A nanobody against the helical surface of Ycf3

A tyrosine on one of the target's helices meets two loops of the starting binder, offering an aromatic face for nonpolar contact and a hydroxyl for hydrogen bonding. The target is photosystem I assembly protein Ycf3 from Microcystis aeruginosa, and the binder is a 119-residue nanobody, numbered sequentially along its chain. All structures and binding outcomes here are computed, and none comes from a measurement.

Target sequence: MAYLNRGVLYYHQQQEPDLALSDYNQAININPREAQAYANRGVLYYYRQEREKAIRDLRQAAELFRQQGDAFYEEIMKVLRELGAV

Starting nanobody: QVQLVESGGGLVQAGGSLRLSCAASGYTFSIFGMGWYRQAPGKERELVAGIQSFSSSTYYADSVKGRFTISRDNAKNTVYLQMNSLKPEDTAVYYCAAGLLGGRGETYWGQGTQVTVSS

Computed backbone of the complex, before any changes:
Amino acid sequence: MAYLNRGVLYYHQQQEPDLALSDYNQAININPREAQAYANRGVLYYYRQEREKAIRDLRQAAELFRQQGDAFYEEIMKVLRELGAV
Amino acid sequence: QVQLVESGGGLVQAGGSLRLSCAASGYTFSIFGMGWYRQAPGKERELVAGIQSFSSSTYYADSVKGRFTISRDNAKNTVYLQMNSLKPEDTAVYYCAAGLLGGRGETYWGQGTQVTVSS
Repeated sequence: MAYLNRGVLYYHQQQEPDLALSDYNQAININPREAQAYANRGVLYYYRQEREKAIRDLRQAAELFRQQGDAFYEEIMKVLRELGAV
Repeated sequence: QVQLVESGGGLVQAGGSLRLSCAASGYTFSIFGMGWYRQAPGKERELVAGIQSFSSSTYYADSVKGRFTISRDNAKNTVYLQMNSLKPEDTAVYYCAAGLLGGRGETYWGQGTQVTVSS
């Protein structure tokens, strides 16, 4: 949780993508089932033009949201469809 | 590509409330992190509130915590800032921003909406 929130701070205040990436990686290491961390990393990879890594992470986030019954599943699926990844 | 249009600013007495809206158009609103910035005369633009993509996780500057609430409605491509218990020091132009992490990425800005809080 703390690393996830710090990654958001880097994204909005300091625009430090390598630090945000490091925090998302650490959040996943601590909790490999944290859907939000995969979603955030997927978004970051998308904007770094690392499309394959973005889609991989967004698919993982979608599956975790689906298993948890989280409505963000539909929002990620919308993005995956727009990317041609479903 | 992404266009952001703010609304809801105005003149309000201290203690009052305003709700700012930011309507987004263009591609893939849901993937953007969204934020509200403000800039008072003679001051640097500061991040006031932010909300991530695919999340209810939010950020607030210390000066507005407990008074301001950011939210987003992806079905309407809209982000909101509910501002309660307004103070004269909240007077500023408020800007909606769609944020991309990374120095090469784009931050998309709205035109700004004036909020003036009178004592």

That tyrosine is Y47, contacted by the binder's F32 in CDR1 and L100 in CDR3. Also in CDR1, I31 rests against target Y46 and V79, T28 meets V79 and hydrogen-bonds to E82, and S30 hydrogen-bonds to E75, as does framework N74. In CDR2, F54 lies among target A39, V43, F72, E75, I76 and V79, with a backbone hydrogen bond to Q36. This is our initial working design, and each candidate is built from, and compared with, the working design of the moment.

We begin with F54V in CDR2, and binding is expected to decrease. The model cannot place this candidate reliably, so there are no new contacts to read. Valine is nonpolar but short, and probably cannot span the patch from target A39 and V43 to I76 as the ring does.

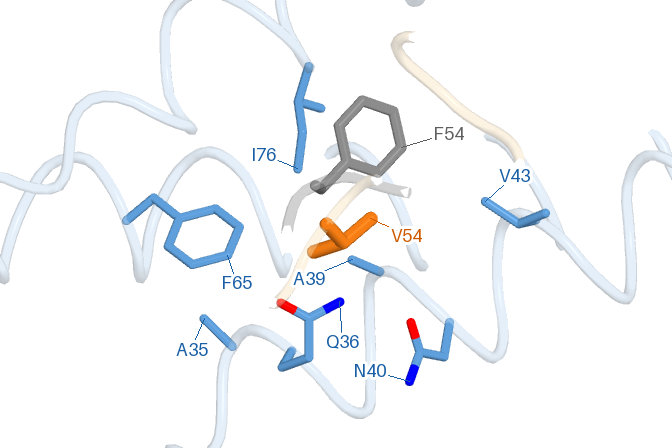
F54V laid onto the earlier pose near target A39, V43 and I76, with the old side chain gray, the new one orange and target residues blue. Each close-up shows one of several predicted models, with close polar atoms joined by dashes; the text counts only contacts that most of the models share.

With F54R at the same position, predicted affinity falls, again without a dependable pose. Arginine has the length valine lacks, but brings a charge to a largely hydrophobic patch. Together, these substitutions suggest that both shape and nonpolar character matter here.

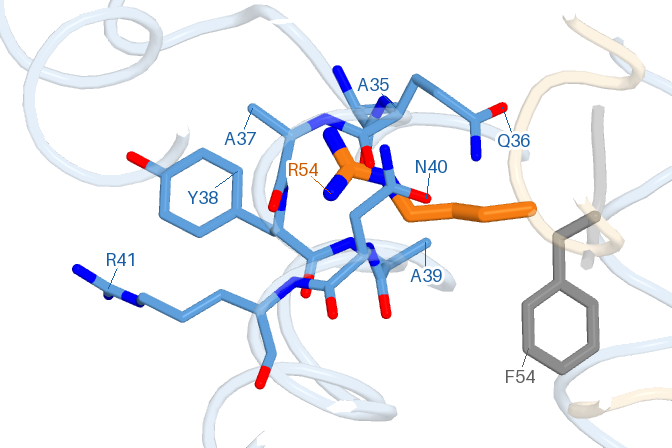
F54R laid onto the earlier pose, beside target Q36, A39 and N40.

According to the model, G102A in CDR3 decreases binding. The glycine has no consistent target contact, and the candidate's placement is uncertain, so contacts do not explain this. The loop may need a backbone conformation that glycine adopts more easily.

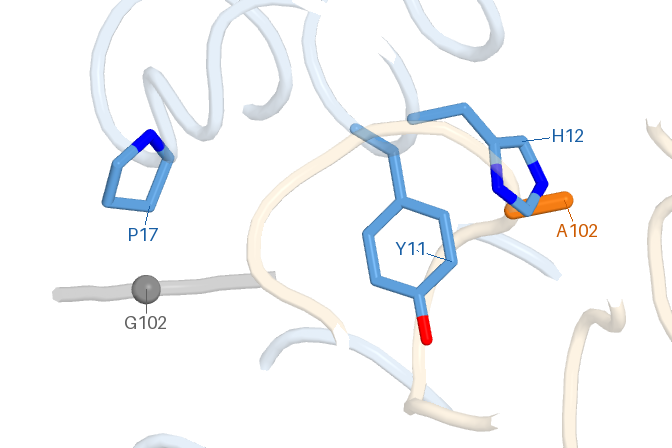
G102A laid onto the earlier pose, with target Y11, H12 and P17.

The predicted effect of S56L in CDR2 with L100R in CDR3 is weaker binding. S56 only grazes target F72, while L100 lies against Y47, and neither replacement can be placed with confidence. Added bulk at the first position or charge at the second could be responsible.

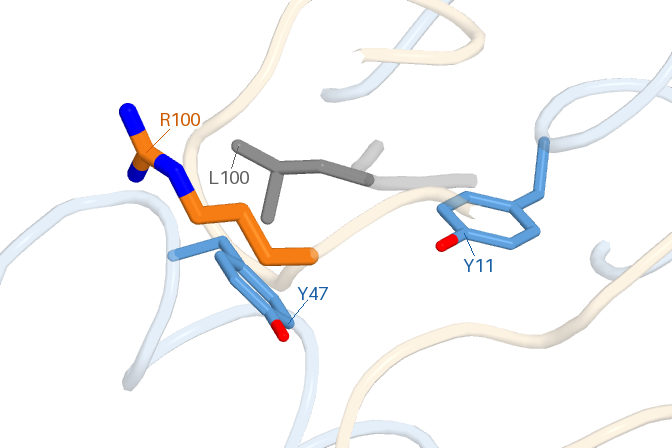
L100R laid onto the earlier pose, near target Y11 and Y47.

Pairing I31V in CDR1 with S55D in CDR2 is expected to make the binder hold less tightly. No reliable pose emerges. Valine trims a side chain that meets target Y46 and V79, and aspartate puts a charge where serine brushes Q36 and F72; either might be costly.

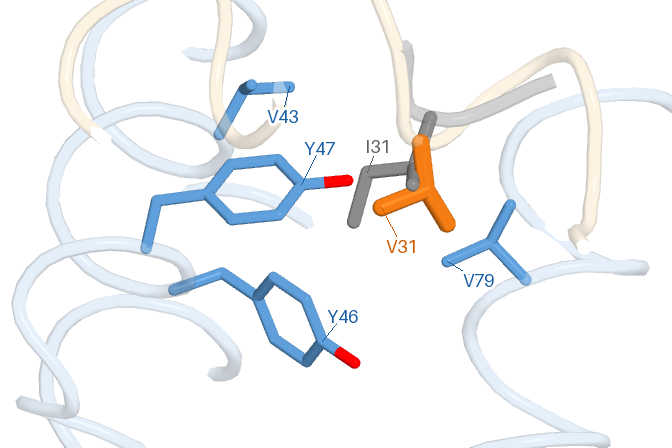
I31V laid onto the earlier pose, among target V43, Y46, Y47 and V79.

Modeling suggests that with S30G in CDR1 the binder gains affinity. Serine's hydrogen bond to target E75 disappears, and glycine merely skims V79, so contacts alone do not account for the gain. Perhaps an exposed hydrogen bond is worth little against water, and glycine lets the loop settle better. S30G enters the working design.

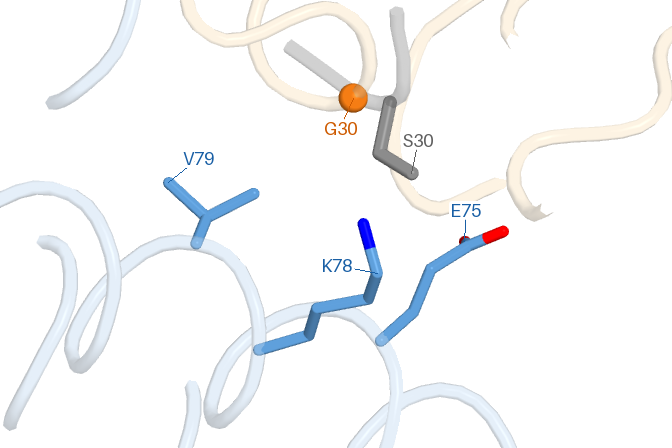
S30G, with target E75, K78 and V79.

Next come G33E in CDR1 and S53P and S56P in CDR2, and binding is expected to increase. Where glycine had no regular partner, E33 hydrogen-bonds to target H12 and makes a backbone hydrogen bond with Y47. P53 trades serine's backbone bond with Q36 for contact with V43, and P56 turns a glancing touch on F72 into real packing. Proline plausibly suits these nonpolar neighbors while stiffening the loop.

The pose also shifts, and binder Q52 loses its packing against target V8, Y59 its hydrogen bond to Q13, and L101 its close contact with H12. No substitution can be credited alone, and all three carry forward.

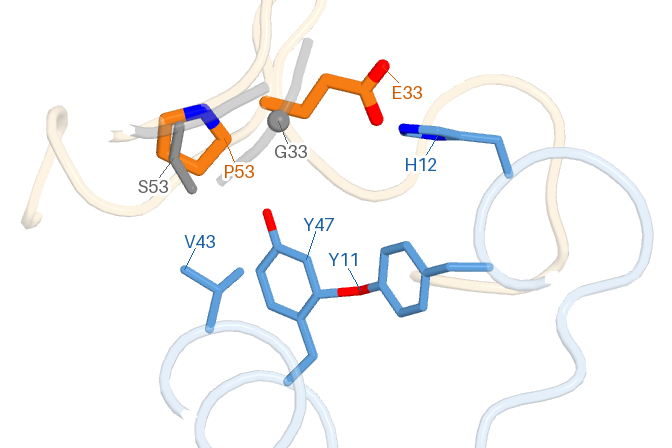
G33E and S53P, with target Y11, H12, V43 and Y47.

With I31L in CDR1, S55L in CDR2 and L101V in CDR3, predicted affinity drops sharply. L31 keeps isoleucine's contacts and adds target L83, L55 lies against L4 and Q36, and V101 stays peripheral near H12 and Q15. Binder Q52 and Y59 also pick up packing against V8 and Q13. However, F54 loses its backbone bond to Q36 and its contact with E75, which suggests that the additions come at the price of unseating it.

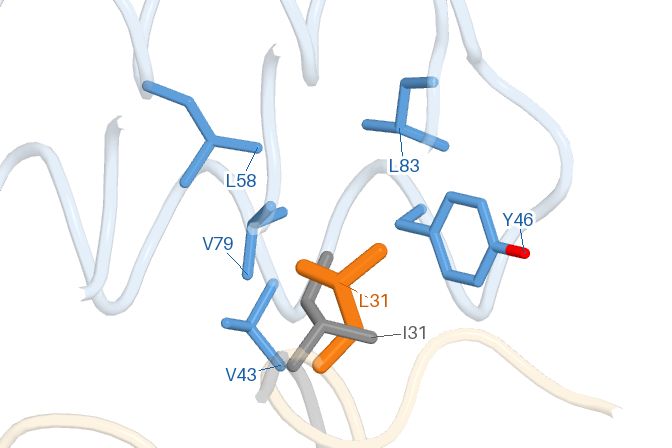
I31L, among target V43, Y46, L58, V79 and L83.

The model has E33F in CDR1, with L100I and G102A in CDR3, decreasing binding greatly. It finds no trustworthy pose. Phenylalanine cannot reproduce glutamate's hydrogen bond to target H12, and isoleucine changes the shape presented to Y11 and Y47. G102A was already unfavorable alone, so the loss cannot be pinned on the other two.

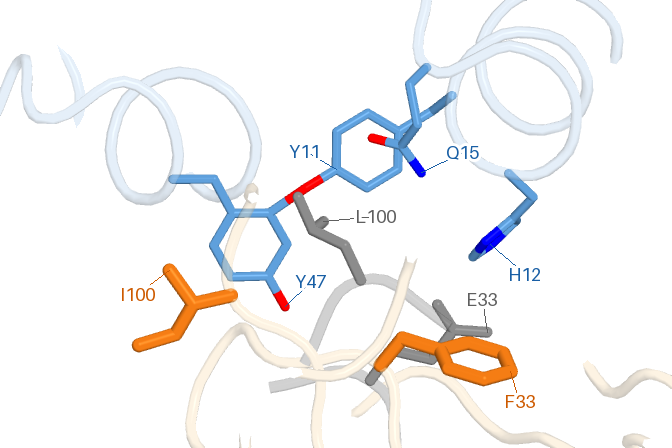
L100I and E33F laid onto the earlier pose, with target Y11, H12, Q15 and Y47.

The computed result of Q52N in CDR2, with G99E and R104S in CDR3, is much weaker binding. Q52 hydrogen-bonds to target H12 in the working design, and the shorter asparagine may fall short. Glutamate could crowd the spot where G99 skims Y47, while R104 has only a faint contact with Q15 to lose. Without a settled pose, these remain guesses.

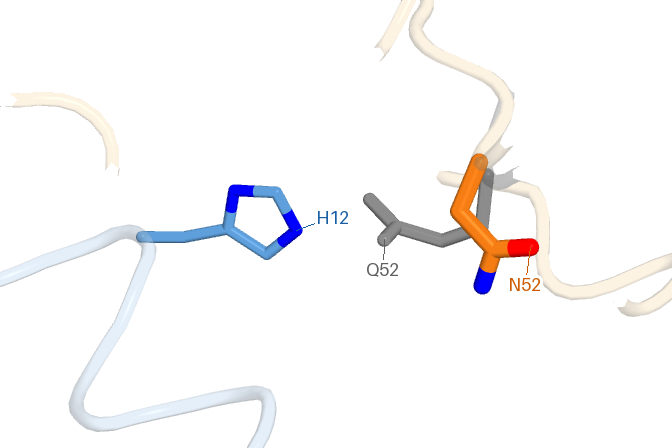
Q52N laid onto the earlier pose, beside target H12.

Combining Q52R in CDR2 with L101F in CDR3 is predicted to make the binder hold far less tightly. Both put larger side chains near target H12, where Q52 makes its hydrogen bond and L101 a light contact. The candidate cannot be placed reliably, and crowding is one possible cause.

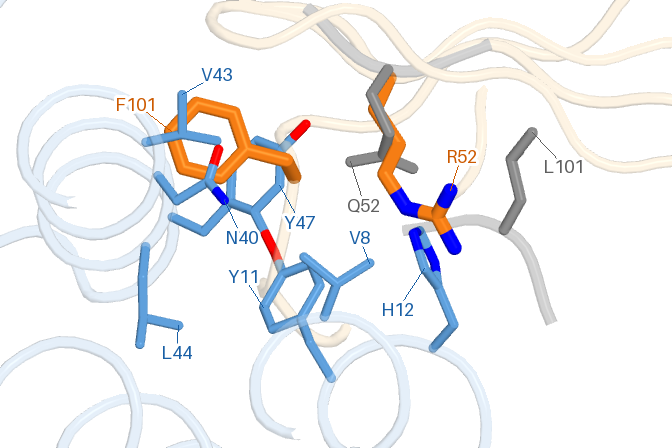
L101F and Q52R laid onto the earlier pose, near target Y11, H12 and Y47.

With T28R in CDR1 and R104G in CDR3, modeling suggests the binder loses affinity. Threonine's packing against target V79 and E82 gives way to a hydrogen bond with Y46, a backbone bond with E82 and contact with L83. G104 loses arginine's faint touch on Q15. The new contacts look attractive and do not explain the decline; ordering a long arginine or loosening CDR3 may offset them.

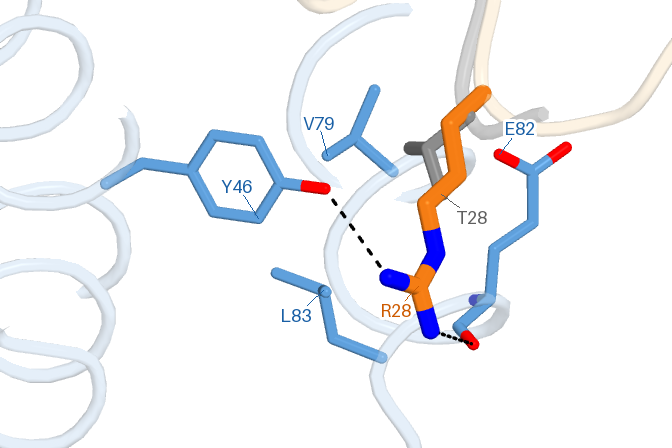
T28R, with target Y46, V79, E82 and L83.

Once L101E and R104V are introduced in CDR3, binding is expected to increase. Position 101 stays at the margin, brushing target Q15 instead of H12. V104, in place of an arginine that hardly reached Q15, nestles against Y11, P17, Y47 and R48, while binder L100 leaves Y47. A compact nonpolar group among those rings is a plausible source of the gain, though it is not tested alone. Both substitutions join the working design.

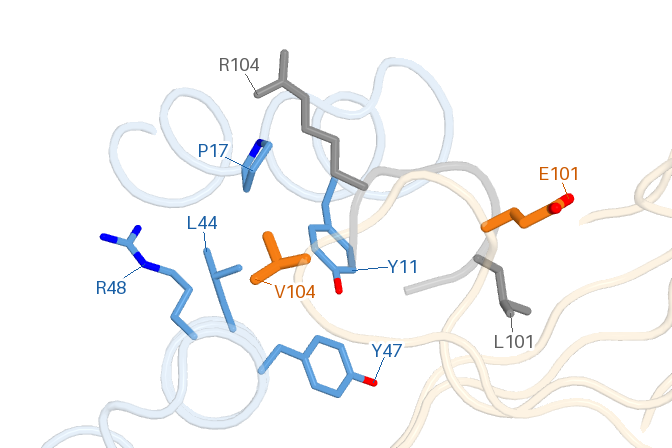
R104V and L101E, with the old binder laid onto the new pose near target Y11, P17, Y47 and R48.

For G30F in CDR1 with F54L in CDR2, predicted affinity falls steeply. No credible pose remains. F54 by now also reaches target L58, and leucine may fill this hollow less well than a flat ring. A phenylalanine where G30 skims V79 could equally be at fault.

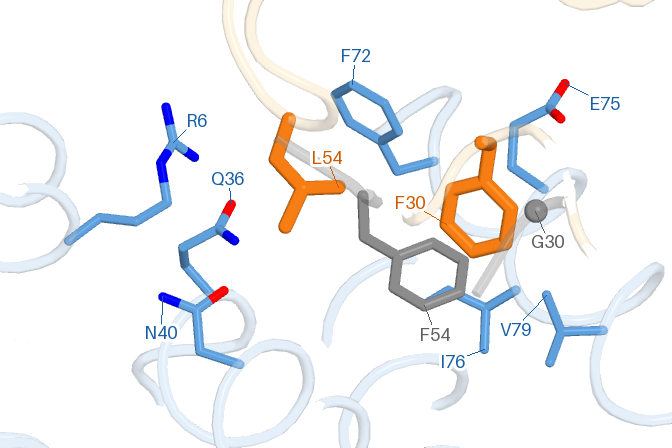
F54L and G30F, with target Q36, F72, E75, I76 and V79.

According to the model, G30L in CDR1 with S55N in CDR2 greatly decreases binding. L30 now leans on target K78 and V79, and N55 presses against Q36 and F72, which serine only grazed. Yet binder F54 loses L58, and N77 loses a hydrogen bond to K78. Larger neighbors may be keeping the ring from seating fully.

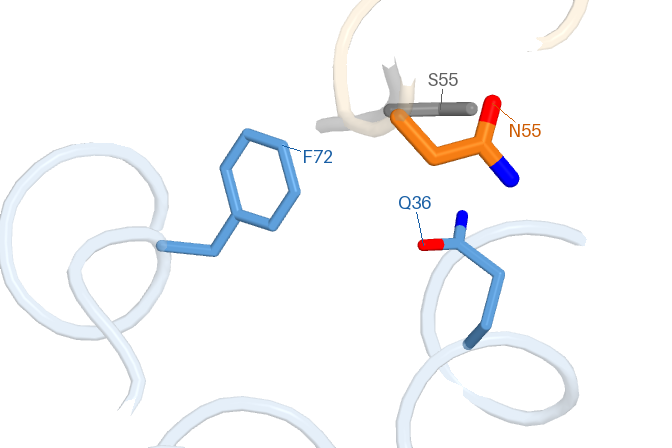
S55N, beside target Q36 and F72.

The predicted effect of F32Y in CDR1 with L100T in CDR3 is stronger binding. Y32 keeps phenylalanine's contact with target Y47 and adds Y46. L100 has no steady partner at this stage, and the smaller, more polar threonine lightly touches Y11 and H12. Broader aromatic contact and shedding an idle leucine could both help, and the pair is carried forward.

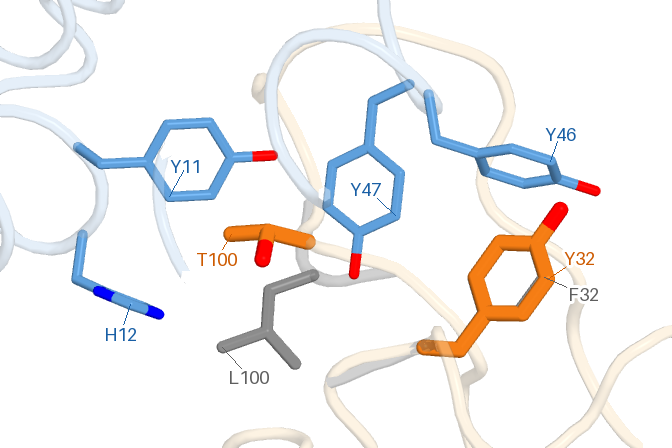
F32Y and L100T, with target Y11, H12, Y46 and Y47.

Taking F54Y in CDR2 with G105N in CDR3 is expected to make the binder hold much less tightly. The model cannot settle on a pose. Tyrosine keeps the ring but may force a hydroxyl among target V43, L58 and I76, while asparagine adds bulk where G105 brushes Y47. The two effects cannot be separated.

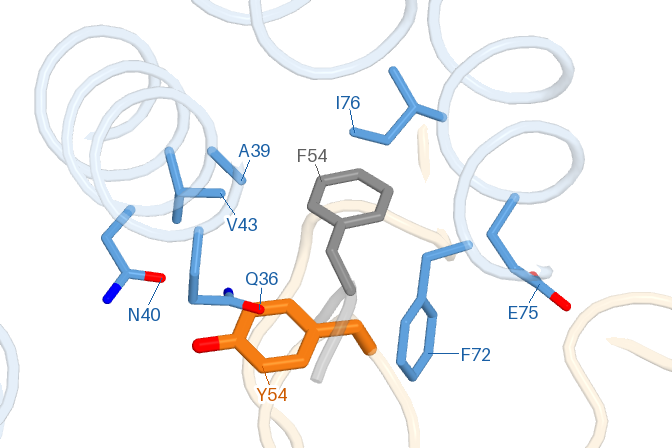
F54Y laid onto the earlier pose, near target A39, V43, F72 and I76.

The best design overall carries S30G, F32Y, G33E, S53P, S56P, L100T, L101E and R104V. It is predicted to bind far better than the start, with moderate confidence in the modeled interface.

Final nanobody: QVQLVESGGGLVQAGGSLRLSCAASGYTFGIYEMGWYRQAPGKERELVAGIQPFSPSTYYADSVKGRFTISRDNAKNTVYLQMNSLKPEDTAVYYCAAGTEGGVGETYWGQGTQVTVSS

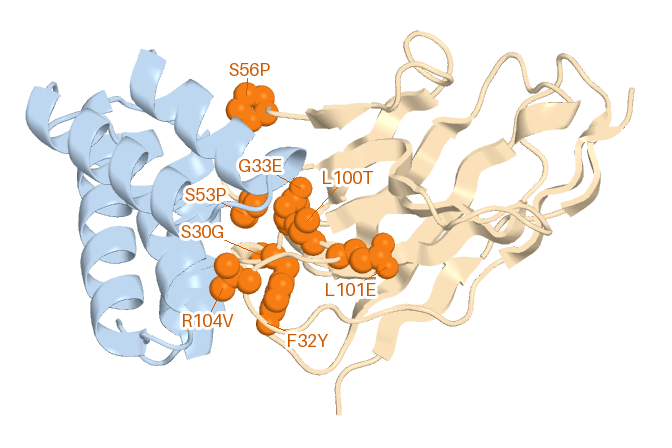
The final complex, with the target pale blue, the binder pale orange and side chains that differ from the start as orange spheres.

On this target, the predictions favor phenylalanine at binder position 54, set among target A39, V43, L58, I76 and V79 with its backbone bond to Q36 intact. Prolines at 53 and 56 flank it against V43 and F72, and framework N74 hydrogen-bonds to E75 and K78. Around target Y46 and Y47, they favor isoleucine at 31, tyrosine at 32, a glutamate at 33 that can reach H12, and a compact valine at 104 against P17, Y47 and R48. Several of these arrived together, so their individual contributions remain uncertain.

The predictions disfavor valine or arginine at 54 and alanine at 102. More tentatively, since the evidence comes from combined substitutions, they argue against any other replacement of F54, against changing Q52, and against enlarging G30, S55, G99 or G105. Extra contacts at the rim appear to be a poor trade when they disturb the seating of F54.